Biochemist: What is the target, and where does the antibody sit on it?

Structural biologist: It is a DUF7668 domain-containing protein from Burkholderia glumae. The modelled site spans helices, mostly near the N-terminus, along with several strands and neighbouring loops. Every structure and effect on binding here comes from a computational prediction, not a measurement.

Biochemist: The target sequence is: MTNADIKSAVSEIVSLLAREDFDALDRRGTLAAGSKESLKNFVADYLRGARRLSMPPPSTYDELDVYETPEPQRRRVDFDLWVDGERSDLTAQIYVEEAPSGTVSALLYDIRVL

The starting antibody Fv is: VH: QVQLVQSGAEVKKPGASVKVSCKASGYDFTYYAINWMRQAPGQGLEWMGWIYPYLDLTTYADKFQGRVTFTLDTSISTAYMELSRLRSDDTAVYYCARSSEEVSYGAGAYWGQGTLVTVSS VL: DVVMTQSPLSLPVTLGQPASISCRSSQSLSLFERINLLHWYLQKPGQSPQLLIYLASKRASGVPDRFSGSGSGTDFTLKISRVEAEDVGVYYCMQTYSPPFTFGQGTKLEIK

Structure prediction before any mutation:
């Protein structure tokens, strides 16, 4: 699993988050089961109505925090979301997984304040 | 409205190169991948690769690796596809397509009108 | 490469009757056992392809509800509940699971 594969898989999740499009994340099946409303509500509470998630600078993806997991085909990425163009402490916990074919995909597991 | 407008038809000799442009409008050009496909006369669709401006990522189908180059001019929201060392079997309509909101790579939701490239001696 | 196989390749249909097109992939297109990276396009005569169905079952904006997609893994189906004259053209399935992304051979739908 290359850095470019991880970057593109993570950017799919983060791009939908930046548009606050939880319906699309759910329709893709890229959310942990049953988590759409809780994630949506958590983010809305954090933003307090006036602020919006925004696209990160592309350089953010050159410095991803990638953690190993017990499964060698899987990594965890902790991604600080951007709010109104500034990096925040609102962090997406994303798993990336490599299939035997080499295809890399991502799942949004949780969003936390860290 | 998302719109992709491609450059006009071209006639080329074998061994030449062609560069097709794809001008995008109606969205933020940098946040969506552009796919390139082609379709030989009377034949099916063939994916050539994609370019993702936001992360400066490019993927070429293996068949075209070494002959095709994708480039961008973000200042005019335009993508380019250059195919070199043209052969008669490169005669095709070439399409650009923008990804959908929900599938960032490969699933063209908005297509250009196509550019016929004819390679003949 | 993932091979996409469509059947039938030619589909003559009487107006108002249902139509069904099959697409099979040489490997599973499922991510996390639930996201199927399979899409359907229609290319009407003389036009660019247009997206009909994405992620196996979701209709693209502006696509009539007589079009539906189903299936998972390696086997997918596009259905038209009642064929209209405007449905004439070539239908393609496309996988975006693994580069190179690949299309089926196409199914030419004609009114008989």
């Amino acid at each position: 699993m290359t850095n470019a594969d991880i970057k593109s898989a993570v950017s799919e999740i983060v791009s939908l988050l930046a548009r606050e499009d939880f319906d699309a994340l759910d329709r893709r099946g890229t959310l942990a089961a049953g988590s759409k409303e809780s994630l949506k509500n958590f983010v809305a509470d954090y933003l307090r109505g006036a602020r919006r998630l925004s696209m990160p600078p592309p350089s953010t993806y050159d410095e991803l925090d990638v953690y190993e997991t017990p499964e060698p085909q899987r990594r965890r990425v902790d991604f600080d979301l951007w709010v109104d163009g500034e990096r925040s402490d609102l962090t997406a916990q994303i798993y990336v997984e490599e299939a035997p074919s080499g295809t890399v995909s991502a799942l949004l597991y949780d969003i936390r304040v860290l | 409205q998302v719109q992709l407008v491609q450059s006009g038809a071209e006639v080329k000799k074998p061994g030449a190169s062609v560069k097709v442009s794809c001008k995008a409008s109606g969205y933020d050009f940098t946040y969506y991948a552009i796919n390139w496909m082609r379709q030989a006369p009377g034949q099916g669709l063939e994916w050539m690769g994609w370019i993702y401006p936001y992360l400066d990522l490019t993927t070429y189908a293996d068949k075209f690796q070494g002959r095709v180059t994708f480039t961008l001019d973000t200042s005019i929201s335009t993508a380019y596809m250059e195919l070199s060392r043209l052969r008669s079997d490169d005669t095709a309509v070439y399409y650009c397509a923008r990804s959908s909101e929900e599938v960032s790579y490969g699933a063209g939701a908005y297509w250009g009108q196509g550019t016929l490239v004819t390679v003949s001696s | 490469d993932v091979v996409m196989t469509q059947s039938p390749l030619s589909l003559p249909v009487t107006l108002g009757q249902p139509a069904s097109i099959s697409c099979r992939s040489s490997q599973s297109l499922s991510l996390f056992e639930r996201i199927n990276l399979l899409h359907w396009y229609l290319q009407k005569p003389g036009q660019s392809p247009q997206l009909l169905i994405y992620l196996a079952s979701k209709r693209a904006s502006g696509v009539p509800d007589r079009f539906s997609g189903s299936g998972s893994g390696t086997d997918f189906t596009l259905k038209i509940s009642r064929v209209e004259a405007e449905d004439v053209g070539v239908y393609y399935c496309m996988q975006t699971y693994s580069p190179p992304f690949t299309f089926g051979q196409g199914t030419k739908l004609e009114i008989k």

Numbering runs sequentially along each chain, without an antibody scheme. What happens in the first round, with light-chain R34M?

Structural biologist: R34 hydrogen-bonds to the backbone of target G29 and L31. The substitution is predicted to impair binding, and the antibody can no longer be placed reliably. Methionine's side chain cannot donate those bonds, which probably explains it.

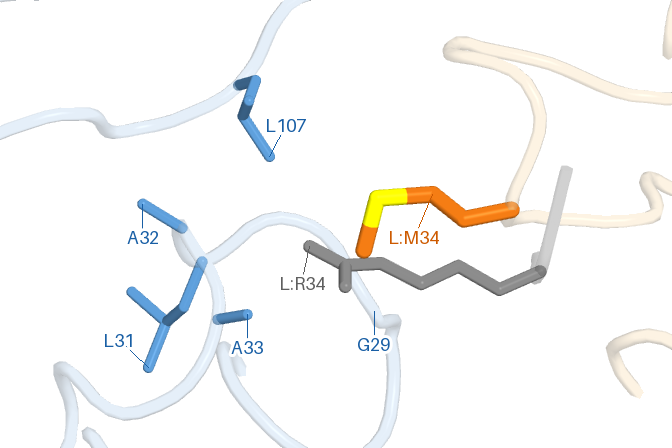
Light-chain R34M near target G29 and L31, with the old side chain gray, the new one orange and target residues blue. Here and below, any dashes link polar atoms that lie close in one sampled model; a bond that most other predictions lack is treated as absent in the text.

Biochemist: What about light-chain Y97L?

Structural biologist: Y97 rests against target T103 and hydrogen-bonds to it through its own backbone. Leucine is predicted to impair binding. The resulting pose is uncertain, so the contacts offer no explanation.

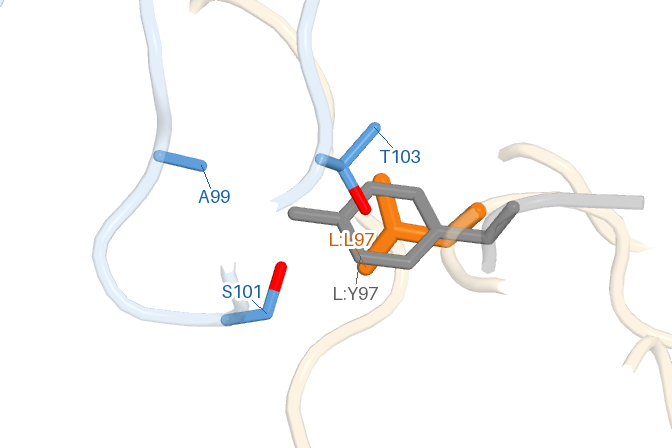
Light-chain Y97L with target A99, S101 and T103.

Biochemist: And heavy-chain L55R?

Structural biologist: L55 nestles against target K7, P58 and Y61. Arginine is predicted to impair binding and gives no dependable pose. A positive charge likely suits this largely nonpolar patch poorly, especially beside a lysine. The starting sequence remains the working design.

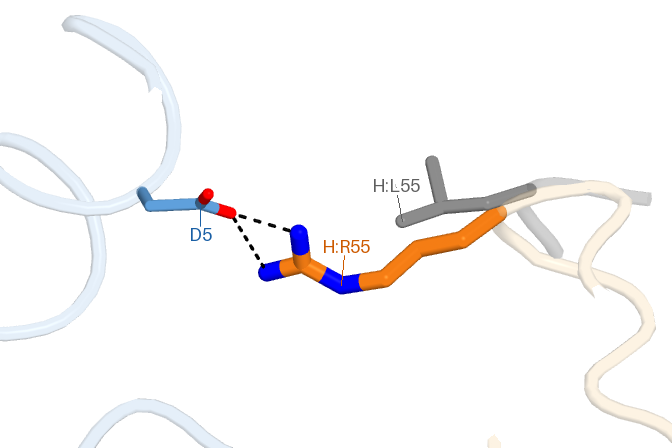
Heavy-chain L55R near target D5, with the old binder overlaid on the new pose.

Biochemist: What does heavy-chain Y105F do?

Structural biologist: Y105, in CDR-H3, lies against target S8 and E12 on a helix. Removing its hydroxyl is predicted to improve binding greatly, and this becomes the working design. F105 keeps both contacts, and its backbone hydrogen-bonds to E12. That small difference hardly explains the gain; perhaps the hydroxyl is costly to bury here.

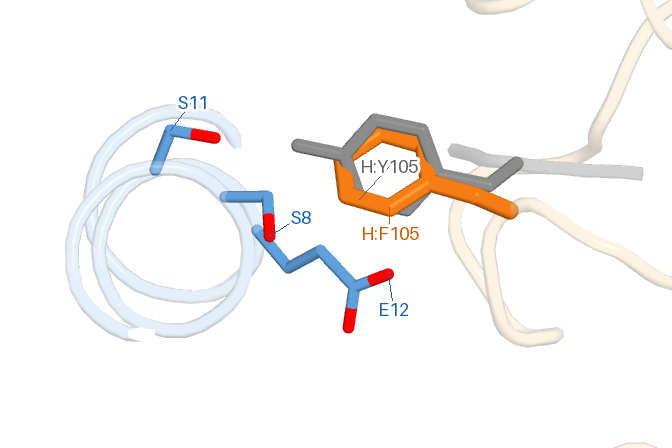
Heavy-chain Y105F with target S8, S11 and E12.

Biochemist: How does light-chain L31I fare?

Structural biologist: L31, in CDR-L1, touches target S105 on a strand. Isoleucine is predicted to improve binding and is carried forward. It touches the same serine, while light-chain S98 gains a hydrogen bond to target S101. Branching nearer the backbone may settle the neighbouring loops differently.

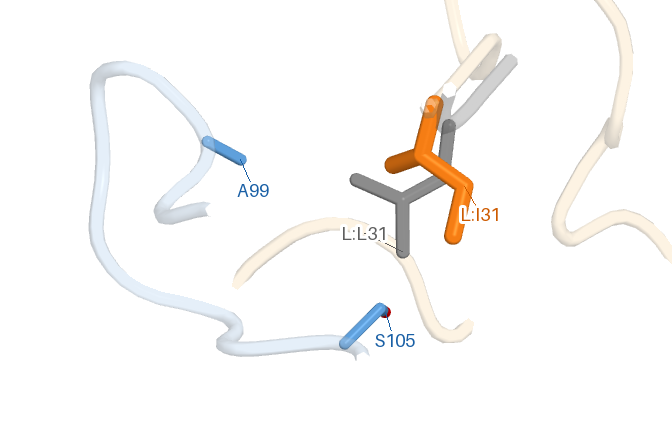
Light-chain L31I with target A99 and S105.

Biochemist: What about heavy-chain F105Y on that background?

Structural biologist: F105 contacts target S8 and E12, with a backbone hydrogen bond to the latter. Restoring tyrosine is predicted to impair binding. The E12 interactions survive, but the S8 contact goes, and heavy-chain Y52 parts from target S11. This suggests that packing matters more than that hydrogen bond.

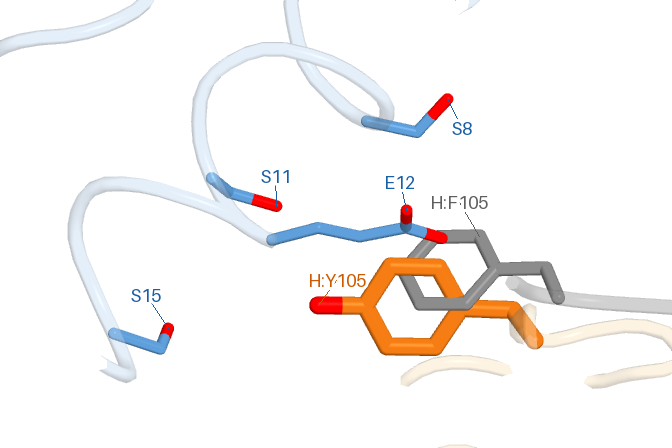
Heavy-chain F105Y with target S8, S11, E12 and S15.

Biochemist: And heavy-chain F105P?

Structural biologist: This replaces the same ring over target S8 and E12, and is predicted to impair binding. Proline only grazes them, and heavy-chain Y52 again loses target S11, although heavy-chain E102 picks up target A24. Proline is probably too short to cover this helix face, so phenylalanine stays.

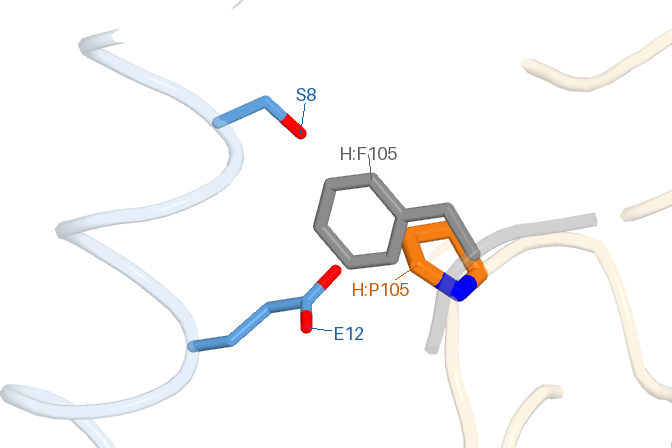
Heavy-chain F105P with target S8 and E12.

Biochemist: What comes of heavy-chain E101I?

Structural biologist: E101, also in CDR-H3, leans on target L16. Predicted binding is essentially unchanged, so the substitution is not kept. Isoleucine reaches target S15, L16 and R19, its backbone bonds to target R28, and heavy-chain E102 meets target A24. Extra contacts need not bring a gain.

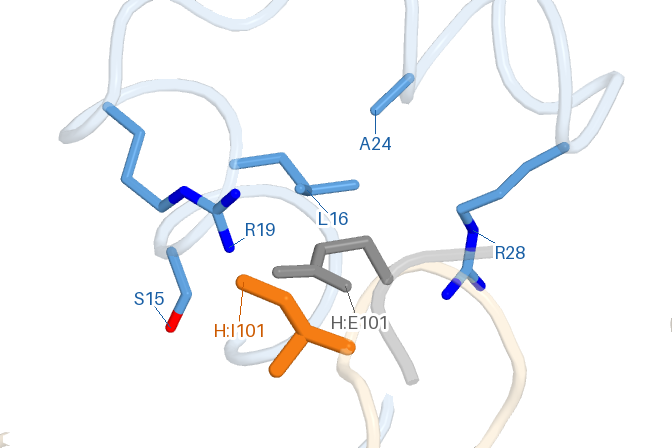
Heavy-chain E101I with target S15, L16, R19, A24 and R28.

Biochemist: How does light-chain R34M behave in the current working design?

Structural biologist: R34 still bonds to the backbone of target G29 and L31. This time methionine is predicted to impair binding severely. The antibody adopts another pose, with M34 making no consistent contact. The arginine seems to anchor the antibody on that target loop.

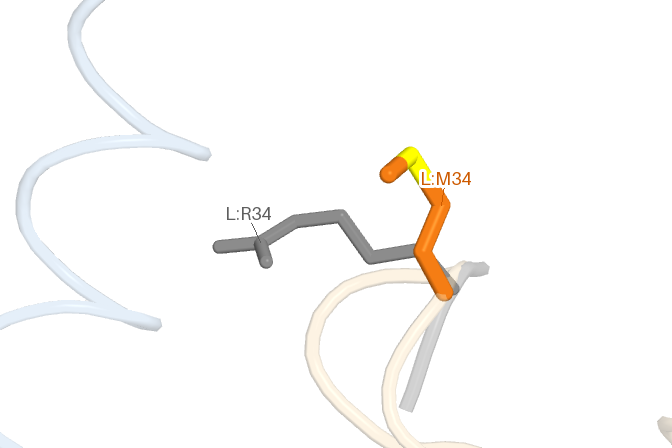
Light-chain R34M, with the old binder overlaid on the new pose and no target residue close enough to draw.

Biochemist: And heavy-chain L55Q?

Structural biologist: Here the CDR-H2 leucine against target K7, P58 and Y61 becomes polar but uncharged. That is predicted to impair binding sharply, leaving no trustworthy pose. Since arginine also fares poorly, the likely common cause is lost hydrophobic packing.

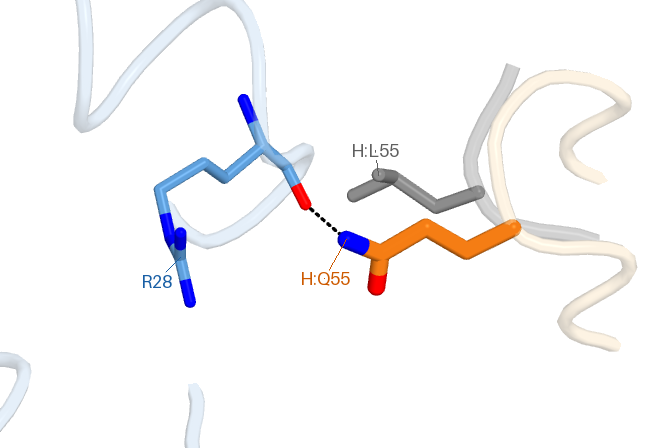
Heavy-chain L55Q near target R28, with the old binder overlaid on the new pose.

Biochemist: What about its neighbour, with heavy-chain Y54V?

Structural biologist: Y54 lies against target M55, P58 and Y61 and hydrogen-bonds to the backbone of target P56. Valine is predicted to impair binding greatly, and the antibody's placement becomes uncertain. It presumably lacks the reach to cover that patch, and it has no hydroxyl to offer.

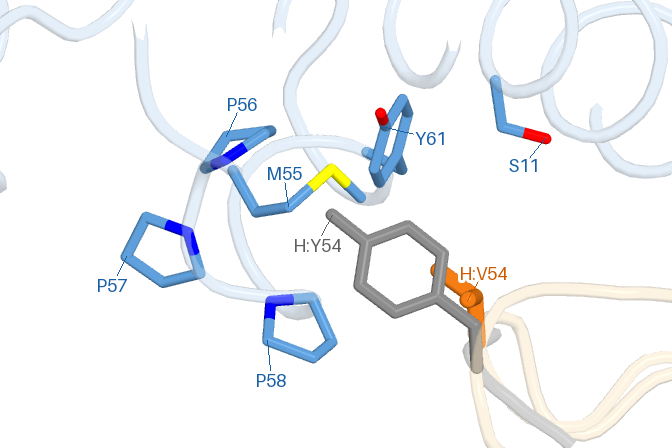
Heavy-chain Y54V with target M55, P56, P58 and Y61.

Biochemist: What happens with light-chain F32M?

Structural biologist: F32, in CDR-L1, covers target strand residues E97, S105, A106 and L107. The substitution is predicted to impair binding. Methionine retains only A106 and L107. Heavy-chain Y52 also loses target S11, and light-chain S98 loses its bond to target S101. A flat ring may fit these strands better than a flexible chain.

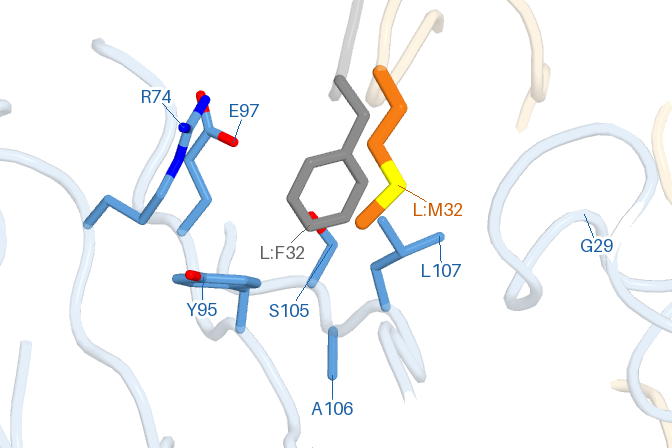
Light-chain F32M with target E97, S105, A106 and L107.

Biochemist: And light-chain F101H?

Structural biologist: F101, in CDR-L3, just brushes target T103. Histidine leaves predicted binding about the same and makes no persistent contact, so this position probably contributes little. The working design stays as it is.

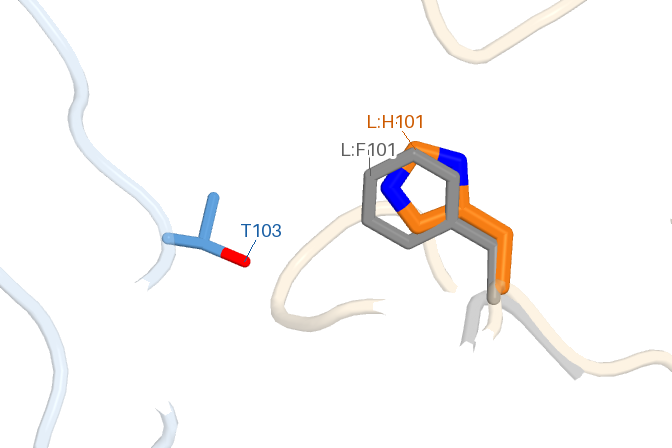
Light-chain F101H with target T103.

Biochemist: How does the round with light-chain P99R go?

Structural biologist: P99, in the same loop, sits against target T103. Arginine is predicted to improve binding and joins the working design. It forms a salt bridge with target D5 and a hydrogen bond to the backbone of target G102, while its own backbone bonds to target S101 and T103. Light-chain F32 gains contact with target V96 and a backbone bond to target E97, though light-chain S98 loses its backbone bond to T103. Both the charge and the backbone NH, which proline lacks, may help.

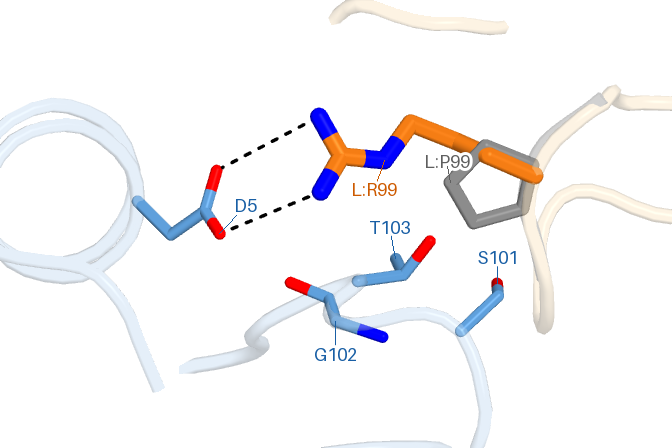
Light-chain P99R with target D5, S101, G102 and T103.

Biochemist: What does heavy-chain L57N do?

Structural biologist: L57, in CDR-H2, rests on target A4 and S8. Asparagine is predicted to impair binding, despite hydrogen-bonding to S8 and the backbone of A4. Those bonds probably fail to repay the lost packing and the cost of stripping water from an amide.

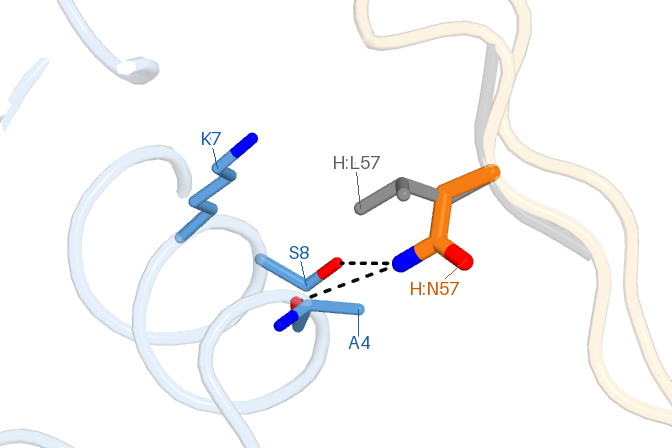
Heavy-chain L57N with target A4, K7 and S8.

Biochemist: And light-chain F32Y?

Structural biologist: F32 now spreads across target R74, Y95, V96, E97, S105, A106 and L107, with its backbone bonded to E97. Tyrosine is predicted to make little difference to binding and is not kept. It contacts only L107, hydrogen-bonding to that residue's backbone. The contacts alone don't explain the tie, though keeping an aromatic ring may matter.

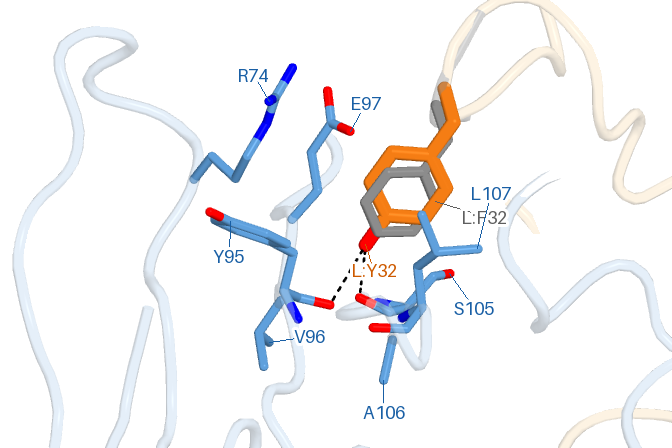
Light-chain F32Y with target R74, Y95, E97 and L107.

Biochemist: Which design ranks best overall?

Structural biologist: The one with heavy-chain Y105F and light-chain L31I/P99R. Together they are predicted to improve binding greatly over the start, and the interface is modelled with confidence.

Its sequence is: VH: QVQLVQSGAEVKKPGASVKVSCKASGYDFTYYAINWMRQAPGQGLEWMGWIYPYLDLTTYADKFQGRVTFTLDTSISTAYMELSRLRSDDTAVYYCARSSEEVSFGAGAYWGQGTLVTVSS VL: DVVMTQSPLSLPVTLGQPASISCRSSQSLSIFERINLLHWYLQKPGQSPQLLIYLASKRASGVPDRFSGSGSGTDFTLKISRVEAEDVGVYYCMQTYSRPFTFGQGTKLEIK

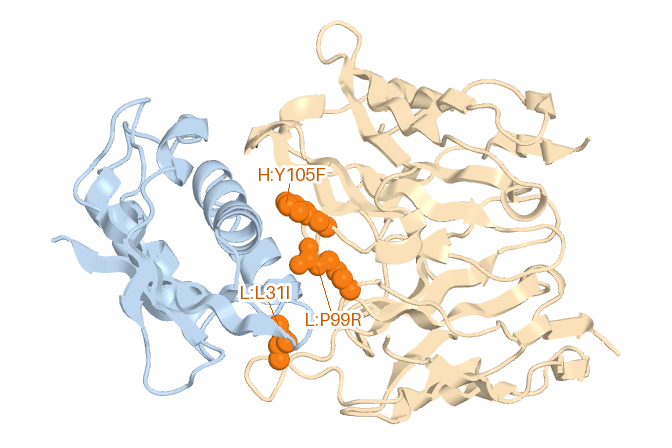
The whole final complex, with the target pale blue, the binder pale orange and side chains that differ from the start as orange spheres.

Biochemist: So what does this target want from a binder?

Structural biologist: On the heavy chain, the predictions favor tyrosine at 54 and hydrophobic leucine at 55 against the patch around target P58 and Y61. Along the target's first helix, they favor nonpolar packing from leucine at 57 and phenylalanine at 105.

On the light chain, they favor arginine at 34 for the backbone of target G29 and L31, and arginine at 99 for target D5 and the turn around G102. Isoleucine at 31 and an aromatic ring at 32 suit the target's strands, and tyrosine is preferred to leucine at 97. Position 101 on each antibody chain tolerates the substitution tried there.

They argue against polar replacements for the heavy-chain leucines at 55 and 57, a small residue at heavy-chain 54, tyrosine or proline at heavy-chain 105, and methionine at light-chain 32 or 34.